Researcher: The target is molybdenum-containing formylmethanofuran dehydrogenase 1 subunit C: MAEKKITLNMITCRTIQQGVGMEAGKTSQKYFDACTIMHMHPDDMKRLGVWKNTNVRVTSSAGSVIVKAVETREDLVPGLAHIPMGPWANRIVPAYTFSTGEPCFKGFPVDVEVAANERIMGAVEVLQDACGLLRK

The starting nanobody, numbered sequentially along its chain, is: ELQLVESGGGLVQAGGSLTVSCAASGFTLSDDTMGWSRQAPGKERELVAAIFPGDFTGYADTVKGRFTISRDNAKNTLYLQMNSLKPEDTAMYYCAKLNLEPGRRGMYWGQGTQVTVSG

Backbone model:
């Protein structure tokens, strides 16, 4: 029986995103496609009742983001999830992870739920949502 | 001391082109997420373009296909090339350094440069 919402331990790590000879238009779409995903273990996808390439809402203490659930290609254990480092992952990284060490290795709890009809924010949109336009 | 100094604004006719520049000092521009914001009279400030480490770029729908963000790391300078300008692009344009560190997220910007599109 599919769960409405599951809790996973999310990590975000730097990846080598730079390619030699990148084109501006293709580069922006490649970045979007590479960073708007959450790698999940097949067992966790089964628990949530989500097909691969379906949008999910990922919520931490810092907020929420919509990304595409994809089945991991690496040995990710059940309960562990990964969003590549970038504006979407950054939107939900809690402040306490920076003050307590290396967030890439320890991770932080997120709730994940199916969001099939919700769209993924563009890069500028998610930055504006995260940062606002505050003058200080 | 961190400074962002915008320049290159001016008056341009609708359909024209203009490039604005931002000289950065006190940090290495290539290591950060940078952007251009604008504020028109009576409107809220809007982030219109961003460039990420590795030179990935993003644009607001209102400017996509017309504006190009780029940087020259040797000069520590950020650029916004604006083509096919419309009167609604009239605004003060600000170079923005985005702090994406949790707990300290925000935008830091300079004094701005005015772009006025007539016609």
């Amino acid at each position: 029986m599919a769960e409405k919402k599951i809790t996973l331990n999310m990590i975000t790590c730097r990846t080598i995103q730079q390619g030699v000879g990148m084109e501006a238009g293709k580069t922006s779409q490649k970045y979007f496609d590479a960073c708007t995903i959450m790698h999940m273990h097949p067992d966790d996808m089964k628990r949530l009742g989500v097909w691969k390439n379906t949008n999910v809402r990922v919520t931490s203490s810092a907020g929420s983001v919509i990304v595409k659930a994809v089945e991991t290609r690496e040995d990710l254990v059940p309960g562990l999830a990964h969003i590549p480092m970038g504006p979407w992952a950054n939107r939900i990284v809690p402040a306490y992870t920076f003050s307590t060490g290396e967030p890439c290795f320890k991770g932080f709890p997120v709730d994940v739920e199916v969001a099939a009809n919700e769209r993924i924010m563009g890069a500028v949109e998610v930055l504006q949502d995260a940062c606002g336009l505050l003058r200080k | 001391e961190l400074q962002l100094v915008e320049s290159g604004g001016g008056l341009v006719q609708a359909g024209g082109s203009l490039t604005v520049s931002c000289a950065a000092s006190g940090f290495t521009l290539s290591d950060d997420t940078m952007g251009w914001s604008r504020q028109a009279p009576g409107k809220e400030r809007e982030l219109v373009a961003a460039i990420f480490p590795g030179d990935f770029t993003g644009y607001a729908d209102t400017v996509k296909g017309r504006f190009t963000i780029s940087r020259d790391n040797a000069k520590n300078t950020l650029y916004l090339q604006m083509n096919s300008l419309k009167p609604e692009d009239t605004a003060m344009y600000y170079c923005a350094k985005l702090n994406l560190e949790p707990g300290r997220r925000g935008m830091y910007w300079g004094q701005g440069t005015q772009v006025t599109v007539s016609g």

Modeller: All structures and outcomes here are computed predictions, untested by experiment.

Researcher: The first trial changes the binder's F to V at position 56 and M to F at position 107. F56 touches target T27 and Y31, and M107 touches target C131. What happens?

Modeller: Predicted binding is improved, and both substitutions are kept. In a shifted pose, V56 meets target S28 and Y31, while F107 spans the target's helical A130, C131 and L134. Other contacts rearrange, and binder L100 loses its backbone hydrogen bond to target N90. Either substitution could account for the gain.

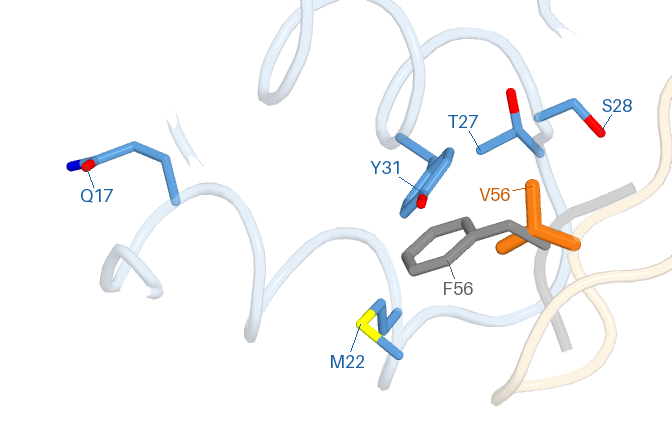
F to V at position 56 is shown near target T27, S28 and Y31, with the old side chain gray, the new one orange and target residues blue. In every panel, a dashed line is a polar contact in that particular model; the discussion ignores those that don't recur across predictions.

Researcher: What about E to S at position 101 and P to S at position 102? In this CDR3 loop, E101 grazes target N90 and P102 rests against target V93.

Modeller: The variant ranks far lower than the best design so far, with no reliable placement on the target. Losing proline's rigid, nonpolar ring may loosen the loop, though the neighbouring substitution could contribute.

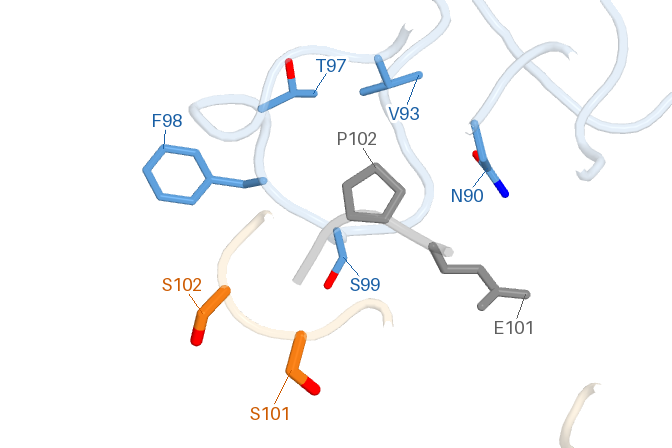
Serines at positions 101 and 102 are overlaid on the earlier pose near target N90, V93 and F98.

Researcher: Next come F to L at position 52 and D to N at position 55, in CDR2. F52 contacts target P87, A123 and L127, while D55 only brushes target G25.

Modeller: The pair is predicted to stabilize the complex and is carried forward. L52 meets target Y31 and P87, and N55 has no lasting contact. Binder L98 gains target L127 and C131, and binder L100 recovers its hydrogen bond. The smaller leucine may let CDR3 settle better, but removing aspartate's charge could also matter.

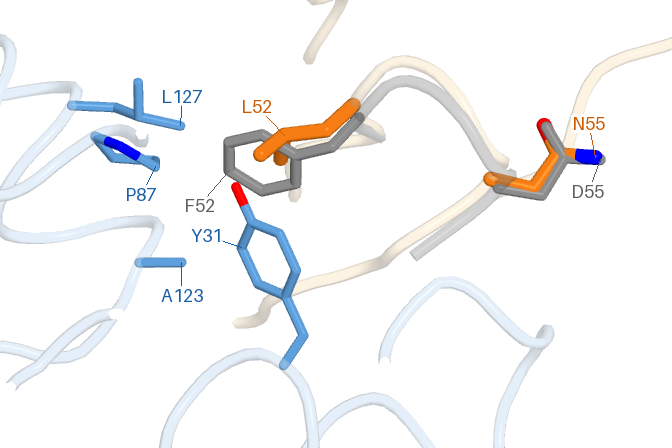
F to L at position 52 and D to N at position 55 appear with target Y31, P87, A123 and L127.

Researcher: And V to S at position 56 with R to S at position 105? V56 touches target M22 and Y31. R105 hydrogen-bonds to target N90 and the backbone of N90 and V93, and lies against A130 and C131.

Modeller: Predicted binding is reduced. The binder sits differently, with S105 against target P84 and S56 lacking a steady partner. Serine probably replaces neither arginine's long reach nor valine's nonpolar surface.

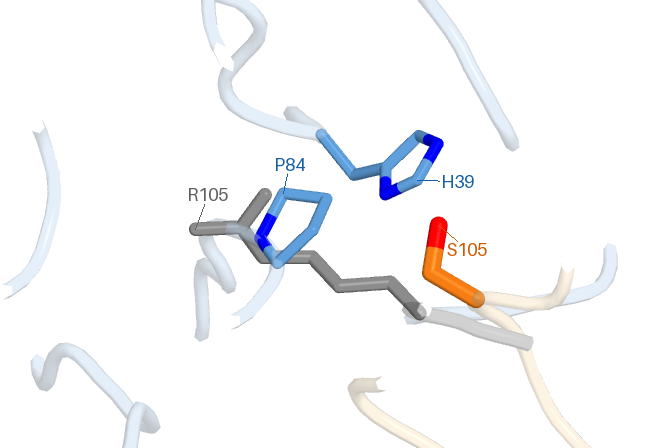
R to S at position 105 is shown near target H39 and P84, with the old binder overlaid on the new pose.

Researcher: How about L to H at position 52 and R to K at position 104? L52 contacts target Y31 and P87, whereas R104 just reaches target L134.

Modeller: This ranks far lower. In a different pose, H52 meets target N9, G79 and L80 and hydrogen-bonds to the backbone of P78, while K104 has no consistent contact. Polar histidine may suit leucine's former site poorly, although its effect is not isolated.

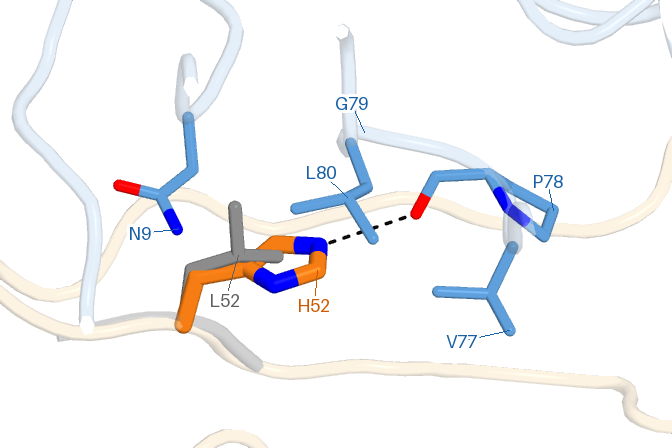
L to H at position 52 appears near target N9, P78, G79 and L80, with the old binder overlaid on the new pose.

Researcher: The next trial makes N to V at position 99 and F to M at position 107. N99 skims target C131, and F107 now contacts target Q128 and C131.

Modeller: It ranks higher and becomes the best design so far. V99 still only skims C131, while the restored M107 touches target C131 and L133. Binder R45 gains target L133 and binder V56 gains target F32, though binder L52 loses target Y31. Flexible methionine may fit this helix better, or valine may help shape the loop.

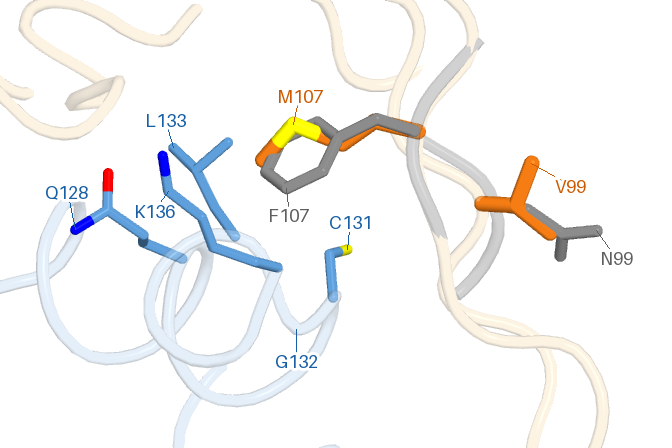
N to V at position 99 and F to M at position 107 are shown with target Q128, C131 and L133.

Researcher: What follows from P to A at position 102 and G to P at position 103? P102 lies against target V93 and F98, and G103 grazes target A95.

Modeller: Moving the proline is predicted to impair binding. A102 touches target A95, and the new proline has no stable contact. Binder L100 and R105 each lose hydrogen bonding to target N90, suggesting that the loop's shape depends on where its proline sits.

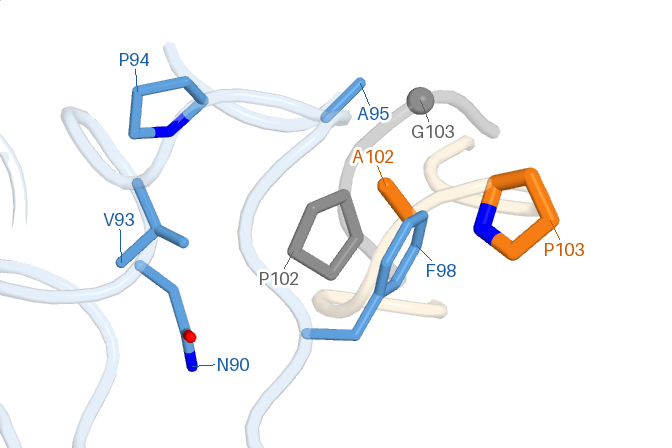
P to A at position 102 and G to P at position 103 appear beside target N90, V93, A95 and F98.

Researcher: Consider T to Q at position 57 and M to V at position 107. The backbone of T57 hydrogen-bonds to target S28, and M107 touches target C131 and L133.

Modeller: Predicted binding is greatly reduced. Q57 hardly reaches S28. V107 keeps C131, but both it and binder R45 lose target L133. Valine's shorter reach and the missing hydrogen bond are both plausible causes.

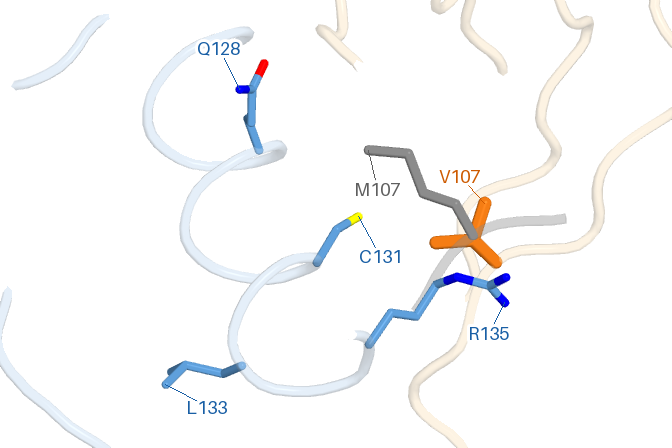
M to V at position 107 is shown with target C131 and L133.

Researcher: What about N to G at position 55 and L to H at position 100? N55 brushes target S28. L100 touches target L127 and bonds through its backbone to target N90.

Modeller: The pair is predicted to destabilize the complex strongly. H100 contacts target P87, N90, L127, A130 and C131, but its backbone bond is gone, and binder R105 loses a hydrogen bond to N90. G55 has no steady partner. Broader contact apparently cannot compensate for a polar ring in this largely nonpolar site, though glycine's flexibility may also cost something.

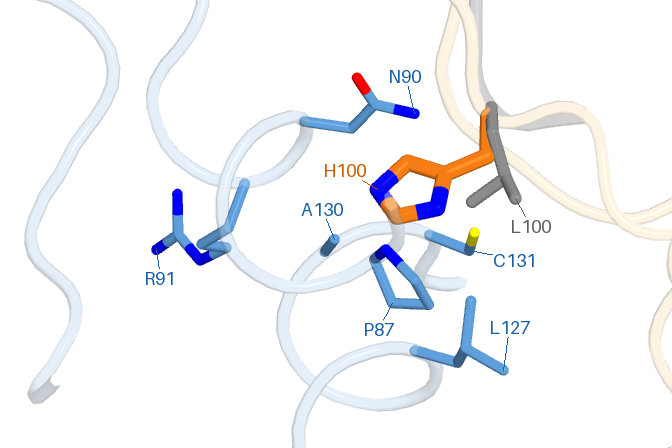
L to H at position 100 appears among target P87, N90, L127, A130 and C131.

Researcher: Next are V to R at position 56 and P to I at position 102. V56 nestles against target M22, S28, Y31 and F32, and P102 against target V93 and F98.

Modeller: The design ranks far lower, and its pose is too uncertain to assign contacts. A long, charged arginine may fit valine's mostly hydrophobic patch badly, and isoleucine lacks proline's backbone constraint.

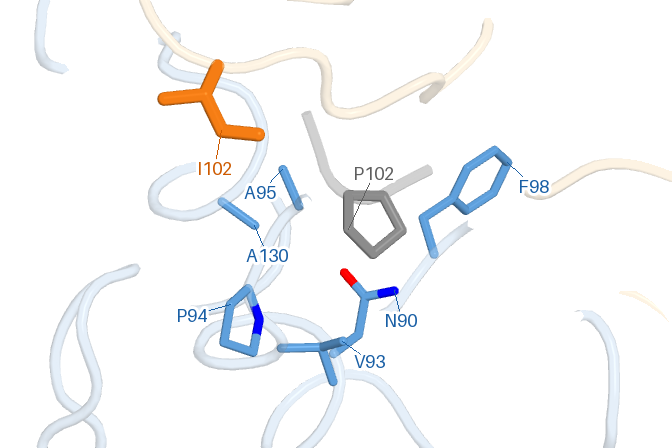
P to I at position 102 is overlaid on the earlier pose near target V93 and F98.

Researcher: And L to R at position 98 with V to I at position 99? L98 contacts target L127 and C131, while V99 only grazes C131.

Modeller: Predicted binding is sharply reduced, and no dependable pose emerges. Placing a charge against the hydrophobic face of that target helix seems the likelier cause, but the two effects cannot be separated.

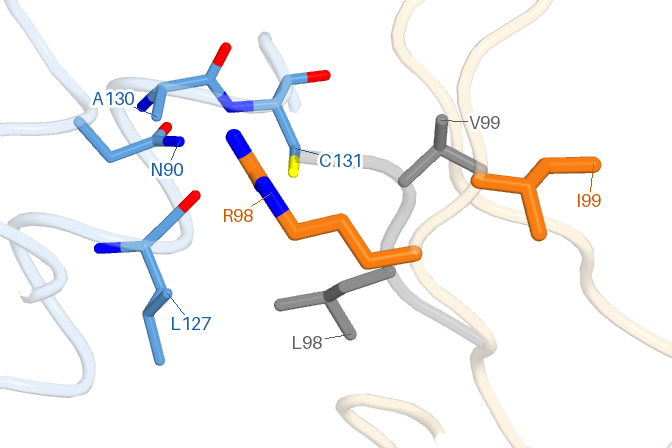
L to R at position 98 and V to I at position 99 are overlaid on the earlier pose near target L127 and C131.

Researcher: What happens with G to V at position 58 and E to I at position 101? G58 lightly touches target F32 and V124, and E101 rests on target F98.

Modeller: Predicted binding is essentially unchanged, so neither is kept. V58 meets target A123 and V124, while I101 has no persistent contact. Binder V56 loses target S28 and F32, and binder R45 loses target L133. Gains and losses may roughly cancel.

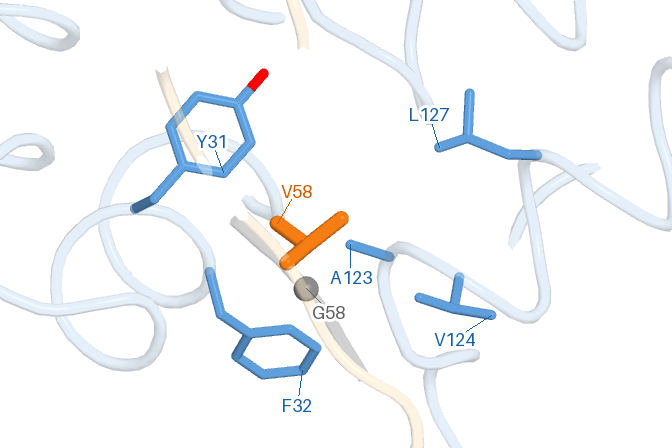
G to V at position 58 is shown with target F32, A123 and V124.

Researcher: Take T to L at position 57 and P to V at position 102. T57 has the backbone bond to target S28, and P102 sits against target V93 and F98.

Modeller: These are predicted to impair binding severely, leaving no trustworthy arrangement to inspect. Valine is nonpolar like proline, which hints that ring geometry matters, although losing threonine could also be responsible.

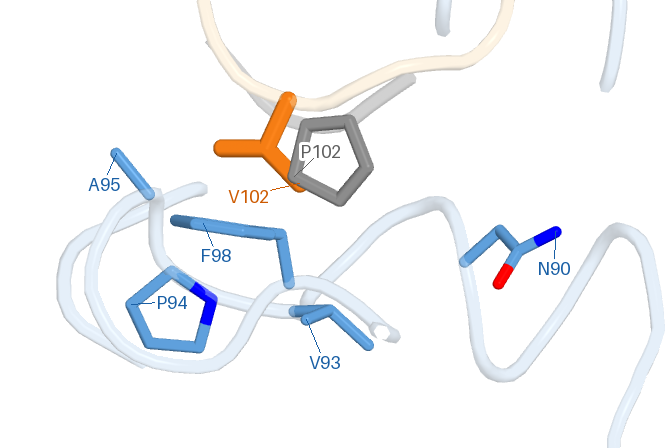
P to V at position 102 appears near target V93 and F98.

Researcher: How do L to M at position 52 and P to L at position 102 fare? L52 touches target P87, and P102 again starts on target V93 and F98.

Modeller: They rank far lower. M52 only brushes target Y31, P87 and A123. L102 keeps F98 but trades V93 for the target's P103, and binder R105 loses a hydrogen bond to target N90. This again fits a role for proline in organizing CDR3, with looser packing at position 52 possibly adding to the loss.

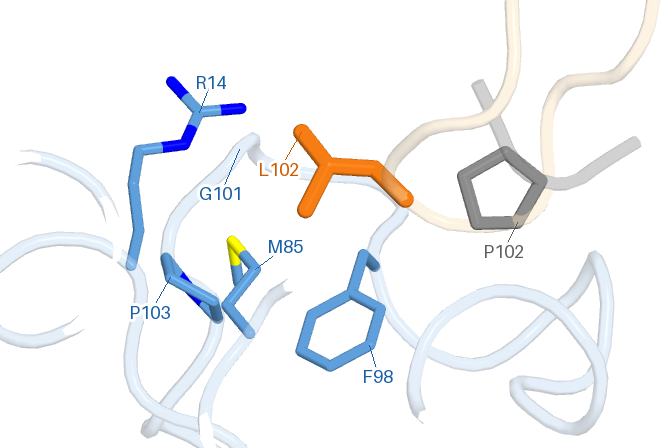
P to L at position 102 is shown near target F98 and P103, with the old binder overlaid on the new pose.

Researcher: What about L to Q at position 52 and G to L at position 58? L52 contacts target P87, and G58 skims target F32 and V124.

Modeller: The pair is predicted to destabilize the complex. Q52 hydrogen-bonds to target Y31, and L58 lies against target Y31 and A123. Binder V56 loses target S28 and F32, so the new interactions may come at the expense of the neighbouring fit.

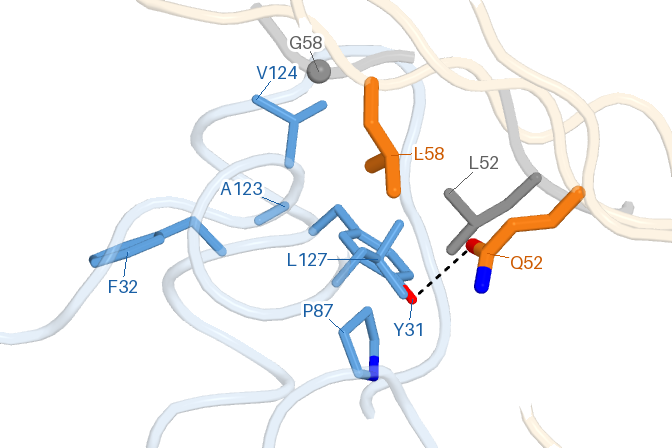
L to Q at position 52 and G to L at position 58 appear with target Y31, F32, P87 and A123.

Researcher: Now G to Y at position 58 and L to F at position 100. G58 has only glancing contact with target F32 and V124, while L100 touches target L127 and hydrogen-bonds to target N90.

Modeller: Predicted binding is greatly reduced, and the binder cannot be placed with confidence. The aromatic rings may crowd the interface, but there are no contacts to confirm that.

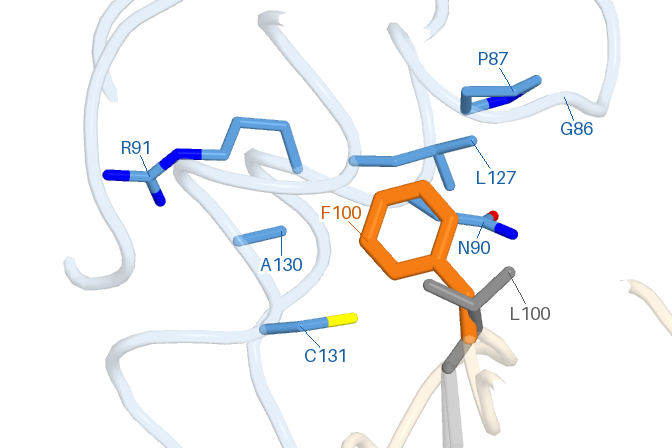
L to F at position 100 is shown among target P87, N90, L127 and A130.

Researcher: And V to Y at position 56 with G to A at position 106? V56 contacts target M22, S28, Y31 and F32, and G106 grazes target C131.

Modeller: This ranks far lower. Y56 retains only M22 and Y31, and A106 still grazes C131. Binder R45 loses target L133, and binder R105 loses a hydrogen bond to target N90. Tyrosine may be too bulky, or alanine may restrict the backbone beside R105.

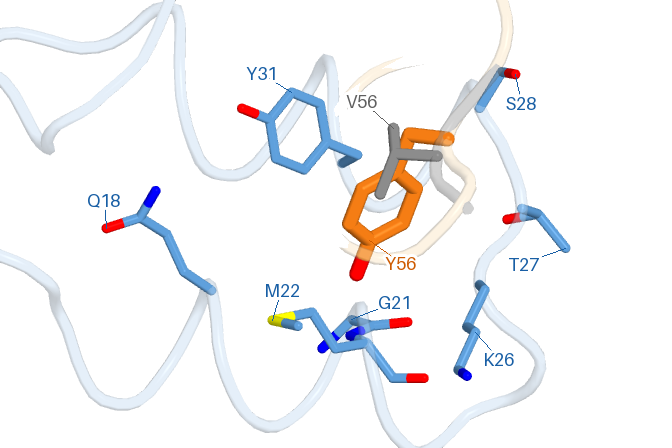
V to Y at position 56 appears with target M22, S28 and Y31.

Researcher: Which design is best overall?

Modeller: The one from the sixth trial, which ranks far higher than the start and has a confidently predicted interface. It carries F to L at position 52, D to N at position 55, F to V at position 56 and N to V at position 99, with methionine back at position 107.

Its sequence is: ELQLVESGGGLVQAGGSLTVSCAASGFTLSDDTMGWSRQAPGKERELVAAILPGNVTGYADTVKGRFTISRDNAKNTLYLQMNSLKPEDTAMYYCAKLVLEPGRRGMYWGQGTQVTVSG

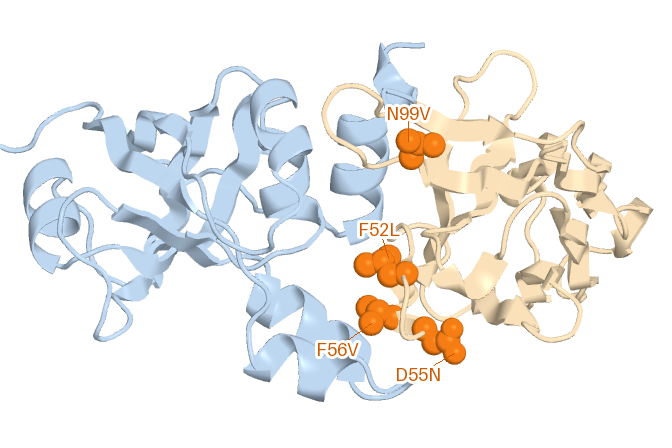
The whole complex shows the target in pale blue and the binder in pale orange, with side chains that differ from the start as orange spheres.

Researcher: What does this target want from a binder?

Modeller: The predictions favor hydrophobic side chains along the target's helical stretch from V124 to L133, supplied by binder L47, L98, L100, M107 and W109, with binder R45 also reaching L133. In CDR3, they favor proline at position 102 against target V93 and F98, and arginine at position 105 hydrogen-bonding to target N90 and the V93 backbone, alongside the bond from binder L100's backbone to N90. In CDR2, they favor modest aliphatic side chains, with L52 on target P87 and V56 among target M22, Y31 and F32, plus the T57 backbone bond to target S28.

Because substitutions come in pairs, individual preferences remain inferences. The predictions argue against replacing binder P102, shortening R105 or M107, putting polar or charged groups at positions 52, 56, 98 or 100, and placing aromatic rings at positions 56 or 100. They do not favor extra contacts that come at the cost of the hydrogen bonds around target N90.